# Reading the interface of a minibinder against a DUF1330 protein

The target was a bacterial protein containing a DUF1330 domain.

Target sequence: MSAYVVTHVRVHDADEYEGFLAAAMPLFKKWGGEIVVGSTECTALEGECPSRVVVQRFPDADSARGFYESEERRNLRDATSECCTFHAILLGDDA

The starting design was a helical minibinder of 83 residues.

Starting sequence: ESEFEIFKDRVKKLKKYFKKLKKKGDLPEKDEKIMTRFFKVLRNFIKEMEKGDDDDPELLEAAEKLLQFLKKIINRFEAAVQN

Modelled complex:
Amino acid sequence: MSAYVVTHVRVHDADEYEGFLAAAMPLFKKWGGEIVVGSTECTALEGECPSRVVVQRFPDADSARGFYESEERRNLRDATSECCTFHAILLGDDA
Amino acid sequence: ESEFEIFKDRVKKLKKYFKKLKKKGDLPEKDEKIMTRFFKVLRNFIKEMEKGDDDDPELLEAAEKLLQFLKKIINRFEAAVQN
Repeated sequence: MSAYVVTHVRVHDADEYEGFLAAAMPLFKKWGGEIVVGSTECTALEGECPSRVVVQRFPDADSARGFYESEERRNLRDATSECCTFHAILLGDDA
Repeated sequence: ESEFEIFKDRVKKLKKYFKKLKKKGDLPEKDEKIMTRFFKVLRNFIKEMEKGDDDDPELLEAAEKLLQFLKKIINRFEAAVQN
């Protein structure tokens, strides 16, 4: 049923990232996203850890794709492309 | 009148004030850059909402969050100027 996205983010500009997150959360909800776990601080148990890690859940892979490929999110990311290094990995997708 | 029309008026007023600050050179360059980019995103969100046949409350909420973020930057600037 659910699709999961793992994101990790290295923040370069805290203000720009704050603006991105504030606007992104309603869009994320629009596509059925839920935060499963997220941390503003990570403790490295082995190796290095990024500054932020979030595990997201969506109703299905198409919903996750809908959010990440939406024009609205792309506009936000384009405007904040220098705020952070952002990786998002969709788990269990059979494209 | 409508929530969306009231919102557009609020965006217009804040953008007018931003242009005034920008013309005077009052804002730090970093804040000016961020605000310019986010006003562009706001414009795109409003354009999307004007195109749609249906209400888009999540997009309006996202736009509202952007407007609040822009106000936060201005408020911090104004507080710093007073100190």

The site comprised two helical stretches of the target, D15 to K30 and E72 to T80, along with the loop residue D13. Small and nonpolar residues, including G19, A23, P26, L27 and L76, lay between charged ones such as D15, E16, E18 and E72. The binder faced them with its second and third helices.

All structures and binding effects described here came from calculation, with no measurement behind them. Each variant was built on the baseline, the best design up to that point, and compared with it. Mutations always refer to the binder.

## 1. N44Q + E48Q + L59I

N44Q + E48Q + L59I was computed to be highly unfavorable. In the starting design, the binder's N44 touched target N75, its L59 touched target E72, and its E48 lay near the similarly charged E71 and E72. Neutralizing E48 should have eased that repulsion, yet the variant had no reliable bound pose, leaving the cause unresolved. The starting design remained the baseline.

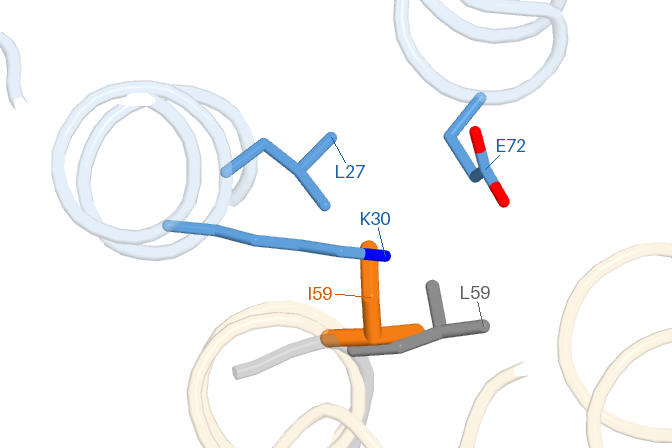
L59I beside target L27, K30 and E72, with the variant overlaid on the earlier pose and the old side chain in gray, the new in orange and target residues in blue. In every panel, a dashed line is a polar contact in that particular model; a bond that most other predictions lack is treated as absent in the text.

## 2. I34V

I34V was predicted to diminish binding sharply and was dropped. The isoleucine, in the second helix, had rested against target E16, whereas the valine variant could not be placed with confidence. Valine is only one carbon smaller, so reach toward E16 may have mattered here.

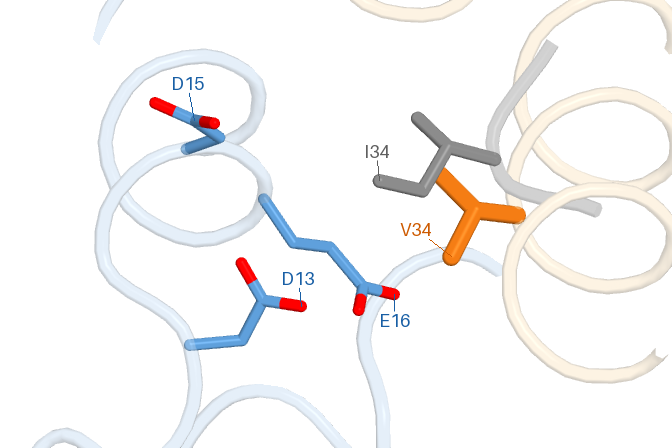
I34V with target D13, D15 and E16.

## 3. F38Y + L66A + R76I

In silico, F38Y + L66A + R76I underperformed badly. The binder's F38 had covered target G19 and T80, L66 had met target A23, and R76 had formed a salt bridge with target D15. No dependable pose emerged. An added hydroxyl, a shortened side chain or the lost charge could each have contributed, and none was kept.

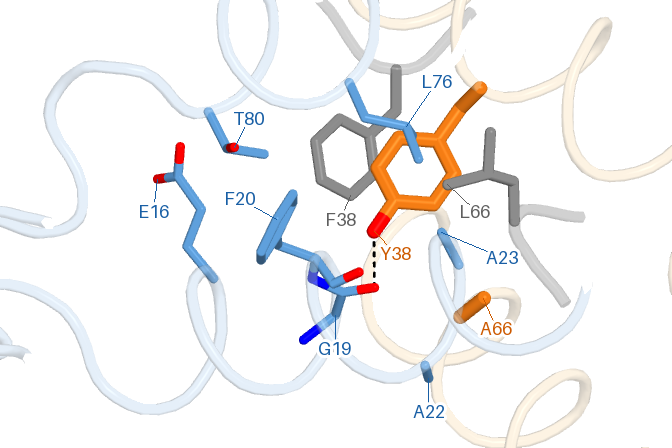
F38Y and L66A among target E16, G19, F20, A22, A23, L76 and T80.

## 4. F38W + E48S + E58H

F38W + E48S + E58H was predicted to boost binding, and it became the baseline. In the second helix, W38 kept the contacts with target G19 and T80, extended to F20 and E16, and hydrogen-bonded to E16. Glycine leaves room for a broad ring, and tryptophan brings an NH donor that phenylalanine lacks.

S48 replaced a repulsion from target E71 and E72 with a hydrogen bond to E72. In the third helix, H58 touched target P26, K29 and K30, where glutamate had met only K30. Elsewhere, the binder's F45 reached target L27 and its D31 no longer lay close to target D15, although its K33 lost a salt bridge to target E82. All three mutations made chemical sense, but their shares of the gain could not be separated.

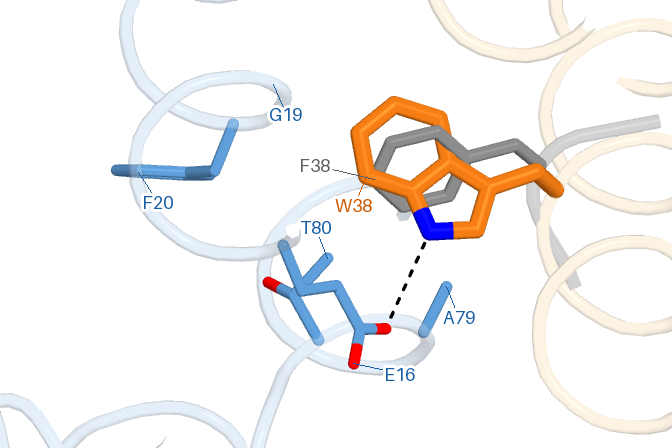
F38W with target E16, G19, F20, A79 and T80.

## 5. I34R + L59A + R76S

I34R + L59A + R76S was expected to be a much weaker binder and was discarded. The mutations replaced the side chains touching target E16 and E72 and removed the arginine paired with target D15. An arginine near E16 might look complementary, but no trustworthy pose was found in which to check that idea.

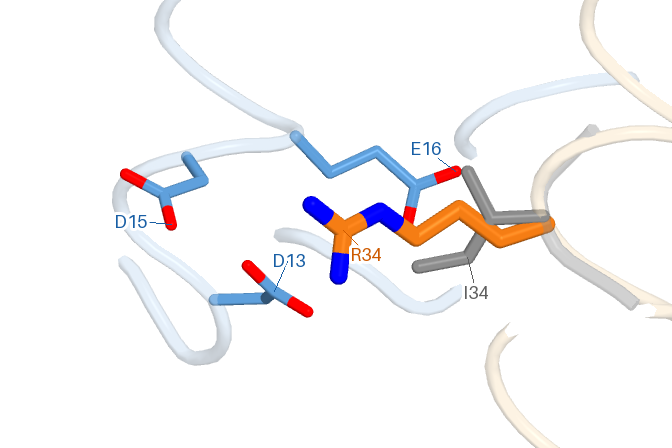
I34R with target D13, D15 and E16.

## 6. R37W + F45I + A62I

For R37W + F45I + A62I, the computed effect was strongly unfavorable, so the baseline stood. The binder's R37 had formed a salt bridge with target E16 and a hydrogen bond to the backbone of A79. F45 had lain against target L27 and E72, and A62 against P26 and L27. The variant's placement was uncertain. Losing the charge at 37, losing the ring at 45 and crowding at 62 were all possible causes.

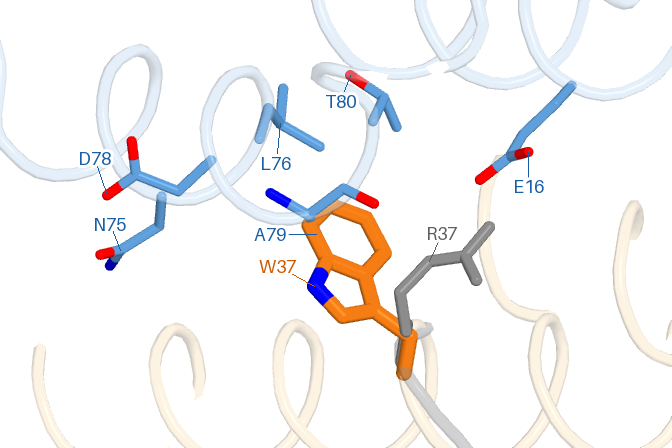
R37W, overlaid on the earlier pose, with target E16, N75, L76, D78, A79 and T80.

## 7. K30D + K65V + K72E

K30D + K65V + K72E underperformed by a wide margin in silico and was set aside. V65 still touched target A22 and A23, as the lysine had. However, the binder's K30 and K72 had formed salt bridges with target D13 and E18, respectively, and neither acidic replacement held a steady contact. Reversing charges beside an acidic surface was the likeliest explanation.

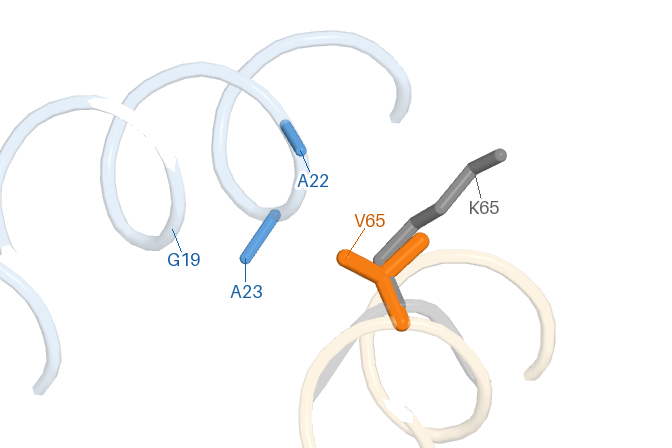
K65V with target G19, A22 and A23.

## 8. I34M + F45R + A62S

I34M + F45R + A62S left predicted binding about the same and was not adopted. M34 preserved the contact with target E16, consistent with a need for more reach than valine offered. R45 gave up target L27 but hydrogen-bonded to the backbone of E72. S62 stayed against target P26 and L27 and added a hydrogen bond to the backbone of A23. The binder's V41 lost touch with target L76, so the new polar contacts may merely have offset lost nonpolar ones.

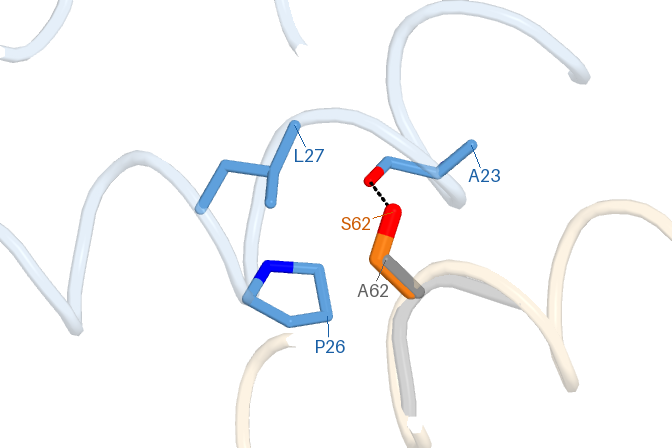
A62S with target A23, P26 and L27.

## 9. D56G + L66R + F69A

D56G + L66R + F69A was computed to be very unfavorable and was not retained. The binder's loop residue D56 had paired with target K30, L66 had touched target A23, and F69 had spread across target D15, E16 and G19. The variant removed a salt bridge and a ring while putting a long, charged side chain near a nonpolar patch. With no convincing pose, these effects could not be disentangled.

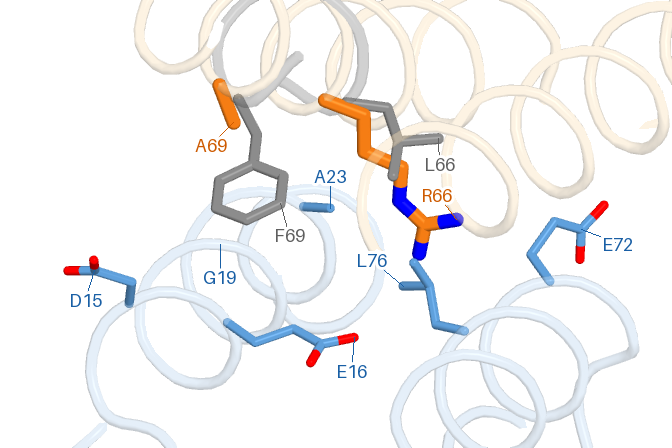
L66R and F69A, overlaid on the earlier pose, with target D15, E16, G19, A23, E72 and L76.

## 10. I6R

I6R performed on a par with the baseline in silico and was not carried forward. Position 6 lay in the first helix, where neither side chain made lasting contact with the target. Extra positive charge evidently offered little without a nearby partner.

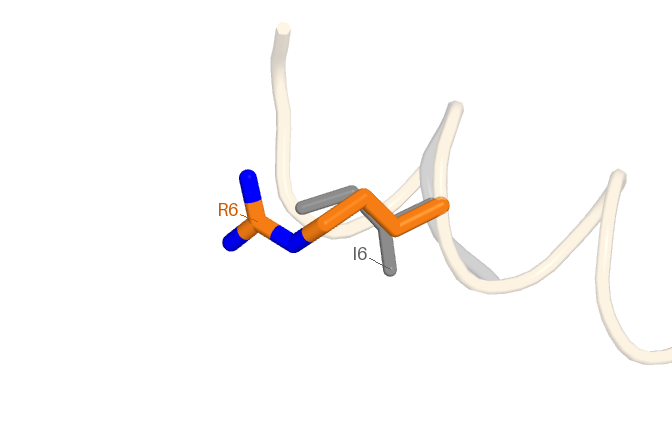
I6R, with no target residue near enough to be drawn.

## 11. K30Y + E61V + F69I

K30Y + E61V + F69I was predicted to diminish binding greatly, leaving the baseline in place. Y30 lost the salt bridge to target D13 and only grazed E82, while V61 lost the contact with target P26. I69 touched target E18 and G19 in place of D15, E16 and G19. The binder also shifted, and its R37 exchanged its bonds to target E16 and A79 for one to the backbone of D78. The penalty may therefore have extended beyond the mutated positions.

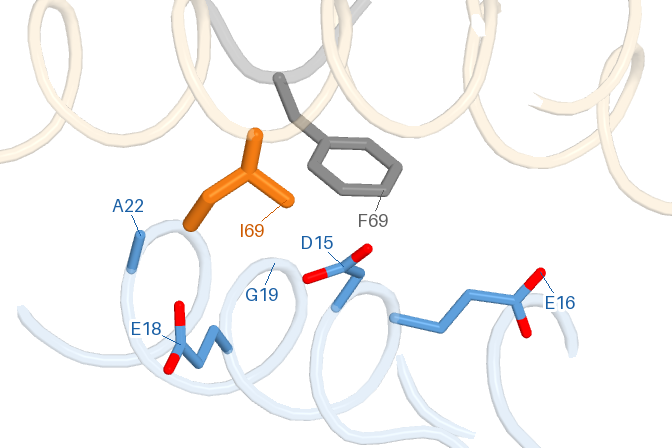
F69I with target D15, E16, E18, G19 and A22.

## 12. L66T

L66T outperformed the baseline in silico and replaced it. In the third helix, leucine had rested against target A23, whereas threonine only brushed it, and the binder's N44 regained an earlier contact with target N75. These contacts did not readily explain the gain. A smaller side chain may have let the helices settle better, although alanine had appeared here in a much poorer combination, so smaller was not necessarily better.

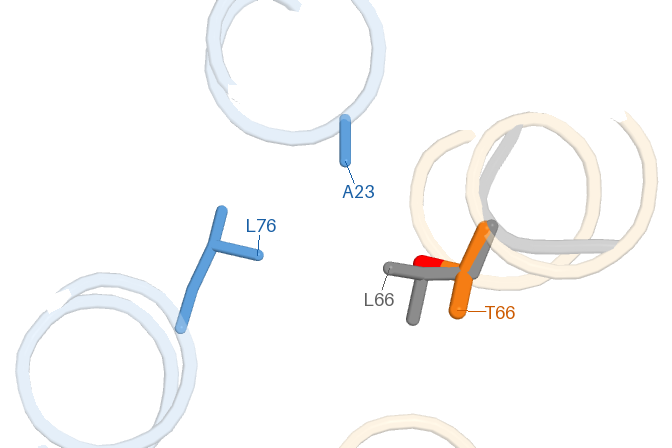
L66T with target A23 and L76.

## 13. L59V

L59V was computed to be roughly neutral, and leucine was retained. Valine traded the contact with target E72 for glancing ones with L27, K30 and E72. The binder's H58 lost contact with target K29, and its K72 lost a salt bridge to target D15. This tolerance cautioned against blaming position 59 alone for the outcomes of variants 1 and 5.

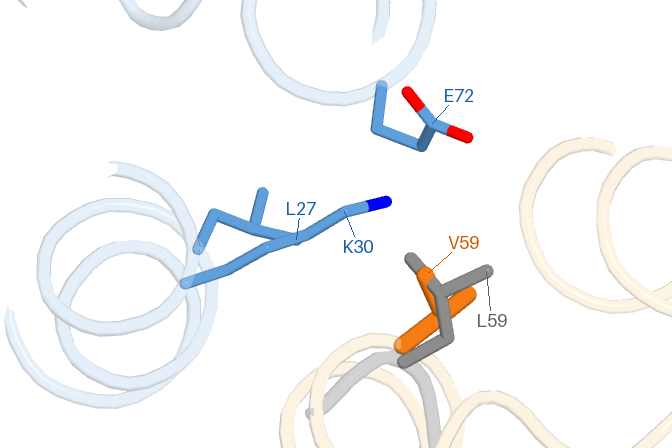
L59V with target L27, K30 and E72.

## 14. R37F + V41A + R76M

R37F + V41A + R76M was expected to be a far weaker binder and was rejected. F37 still touched target A79 but could form neither the backbone hydrogen bond nor the salt bridge to E16. A41 met target N75 instead of L76, and M76 lost the pairing with target D15. The binder's K30 and W38 also let go of target D13 and E16, respectively. Together, these losses suggested that the acidic edge of the site had been left short of partners.

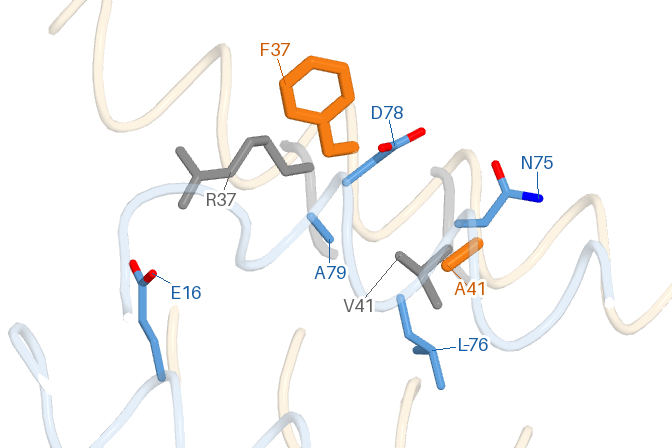
R37F and V41A with target E16, N75, L76, D78 and A79.

## 15. H58Y

With H58Y, predicted binding was essentially unchanged, and histidine stayed. Tyrosine touched the same target residues, P26, K29 and K30, although the binder's K72 lost its salt bridge to target E18. Either ring seemed able to lie against the proline and the lysines' aliphatic stems.

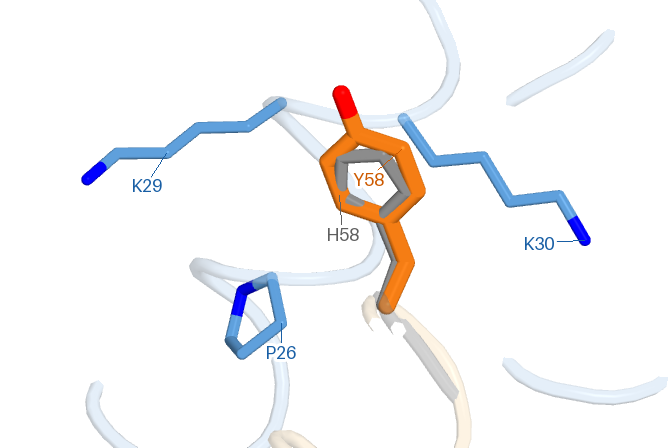
H58Y with target P26, K29 and K30.

## 16. R37Y + N44R + F69W

R37Y + N44R + F69W was computed to be strongly unfavorable and was not kept. R44 added a hydrogen bond to target N75, and W69 preserved the phenylalanine's contacts while bonding to the backbone of target D15. However, Y37 retained only the nonpolar contact with target A79, and the binder's K72 lost its salt bridges to target D15 and E18. The new bonds, including a restored salt bridge from binder K33 to target E82, apparently did not compensate.

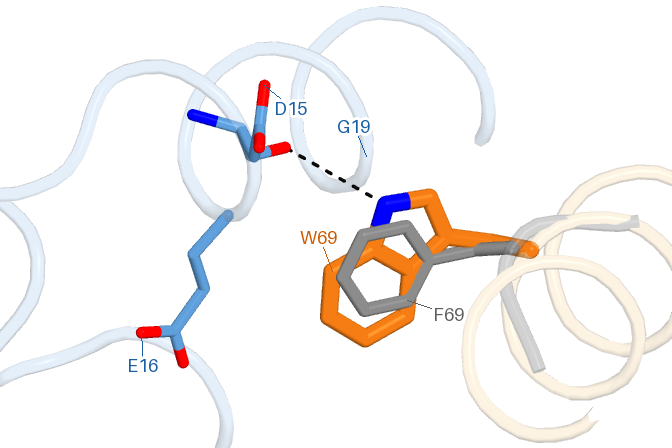
F69W with target D15, E16 and G19.

## The final design and the target's preferences

The best design overall was variant 12, carrying F38W + E48S + E58H + L66T. It was predicted to bind far better than the starting design, with a confidently modelled interface.

Final sequence: ESEFEIFKDRVKKLKKYFKKLKKKGDLPEKDEKIMTRWFKVLRNFIKSMEKGDDDDPHLLEAAEKTLQFLKKIINRFEAAVQN

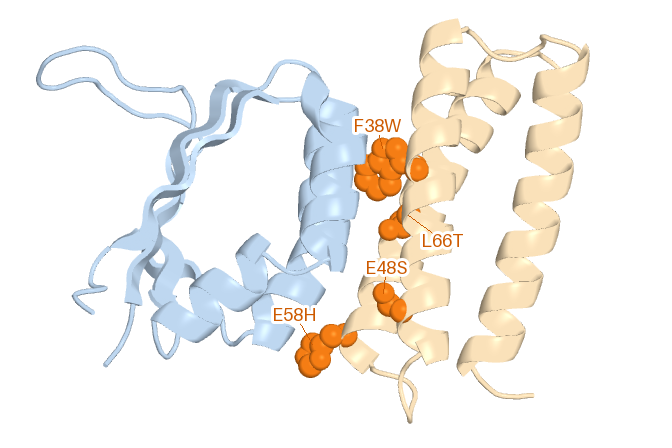
The final complex, with the target in pale blue, the binder in pale orange and side chains that differ from the start as orange spheres.

The predictions favored positive side chains along the target's acidic edge: binder K30 facing D13, R37 facing E16, and K72 and R76 facing D15, with K72 also reaching E18. Every variant that replaced one of these fared much worse, though always with other mutations present.

Toward the middle, the favored design placed binder W38 over target G19 and F20, with a hydrogen bond to E16, and binder F69 across D15, E16 and G19. Position 34 suited isoleucine and, in one combination, methionine. Threonine was preferred to leucine at 66, and binder V41 covered target L76. At the far end, the binder used a small hydrogen-bonding residue at 48 beside target E72, a ring at 58 and a small side chain at 62 against target P26, and D56 opposite target K30.

The predictions argued most directly against valine at 34. More tentatively, they disfavored aromatic replacements for R37, acidic residues facing the target's carboxylates, and giving up salt bridges for additional hydrogen bonds.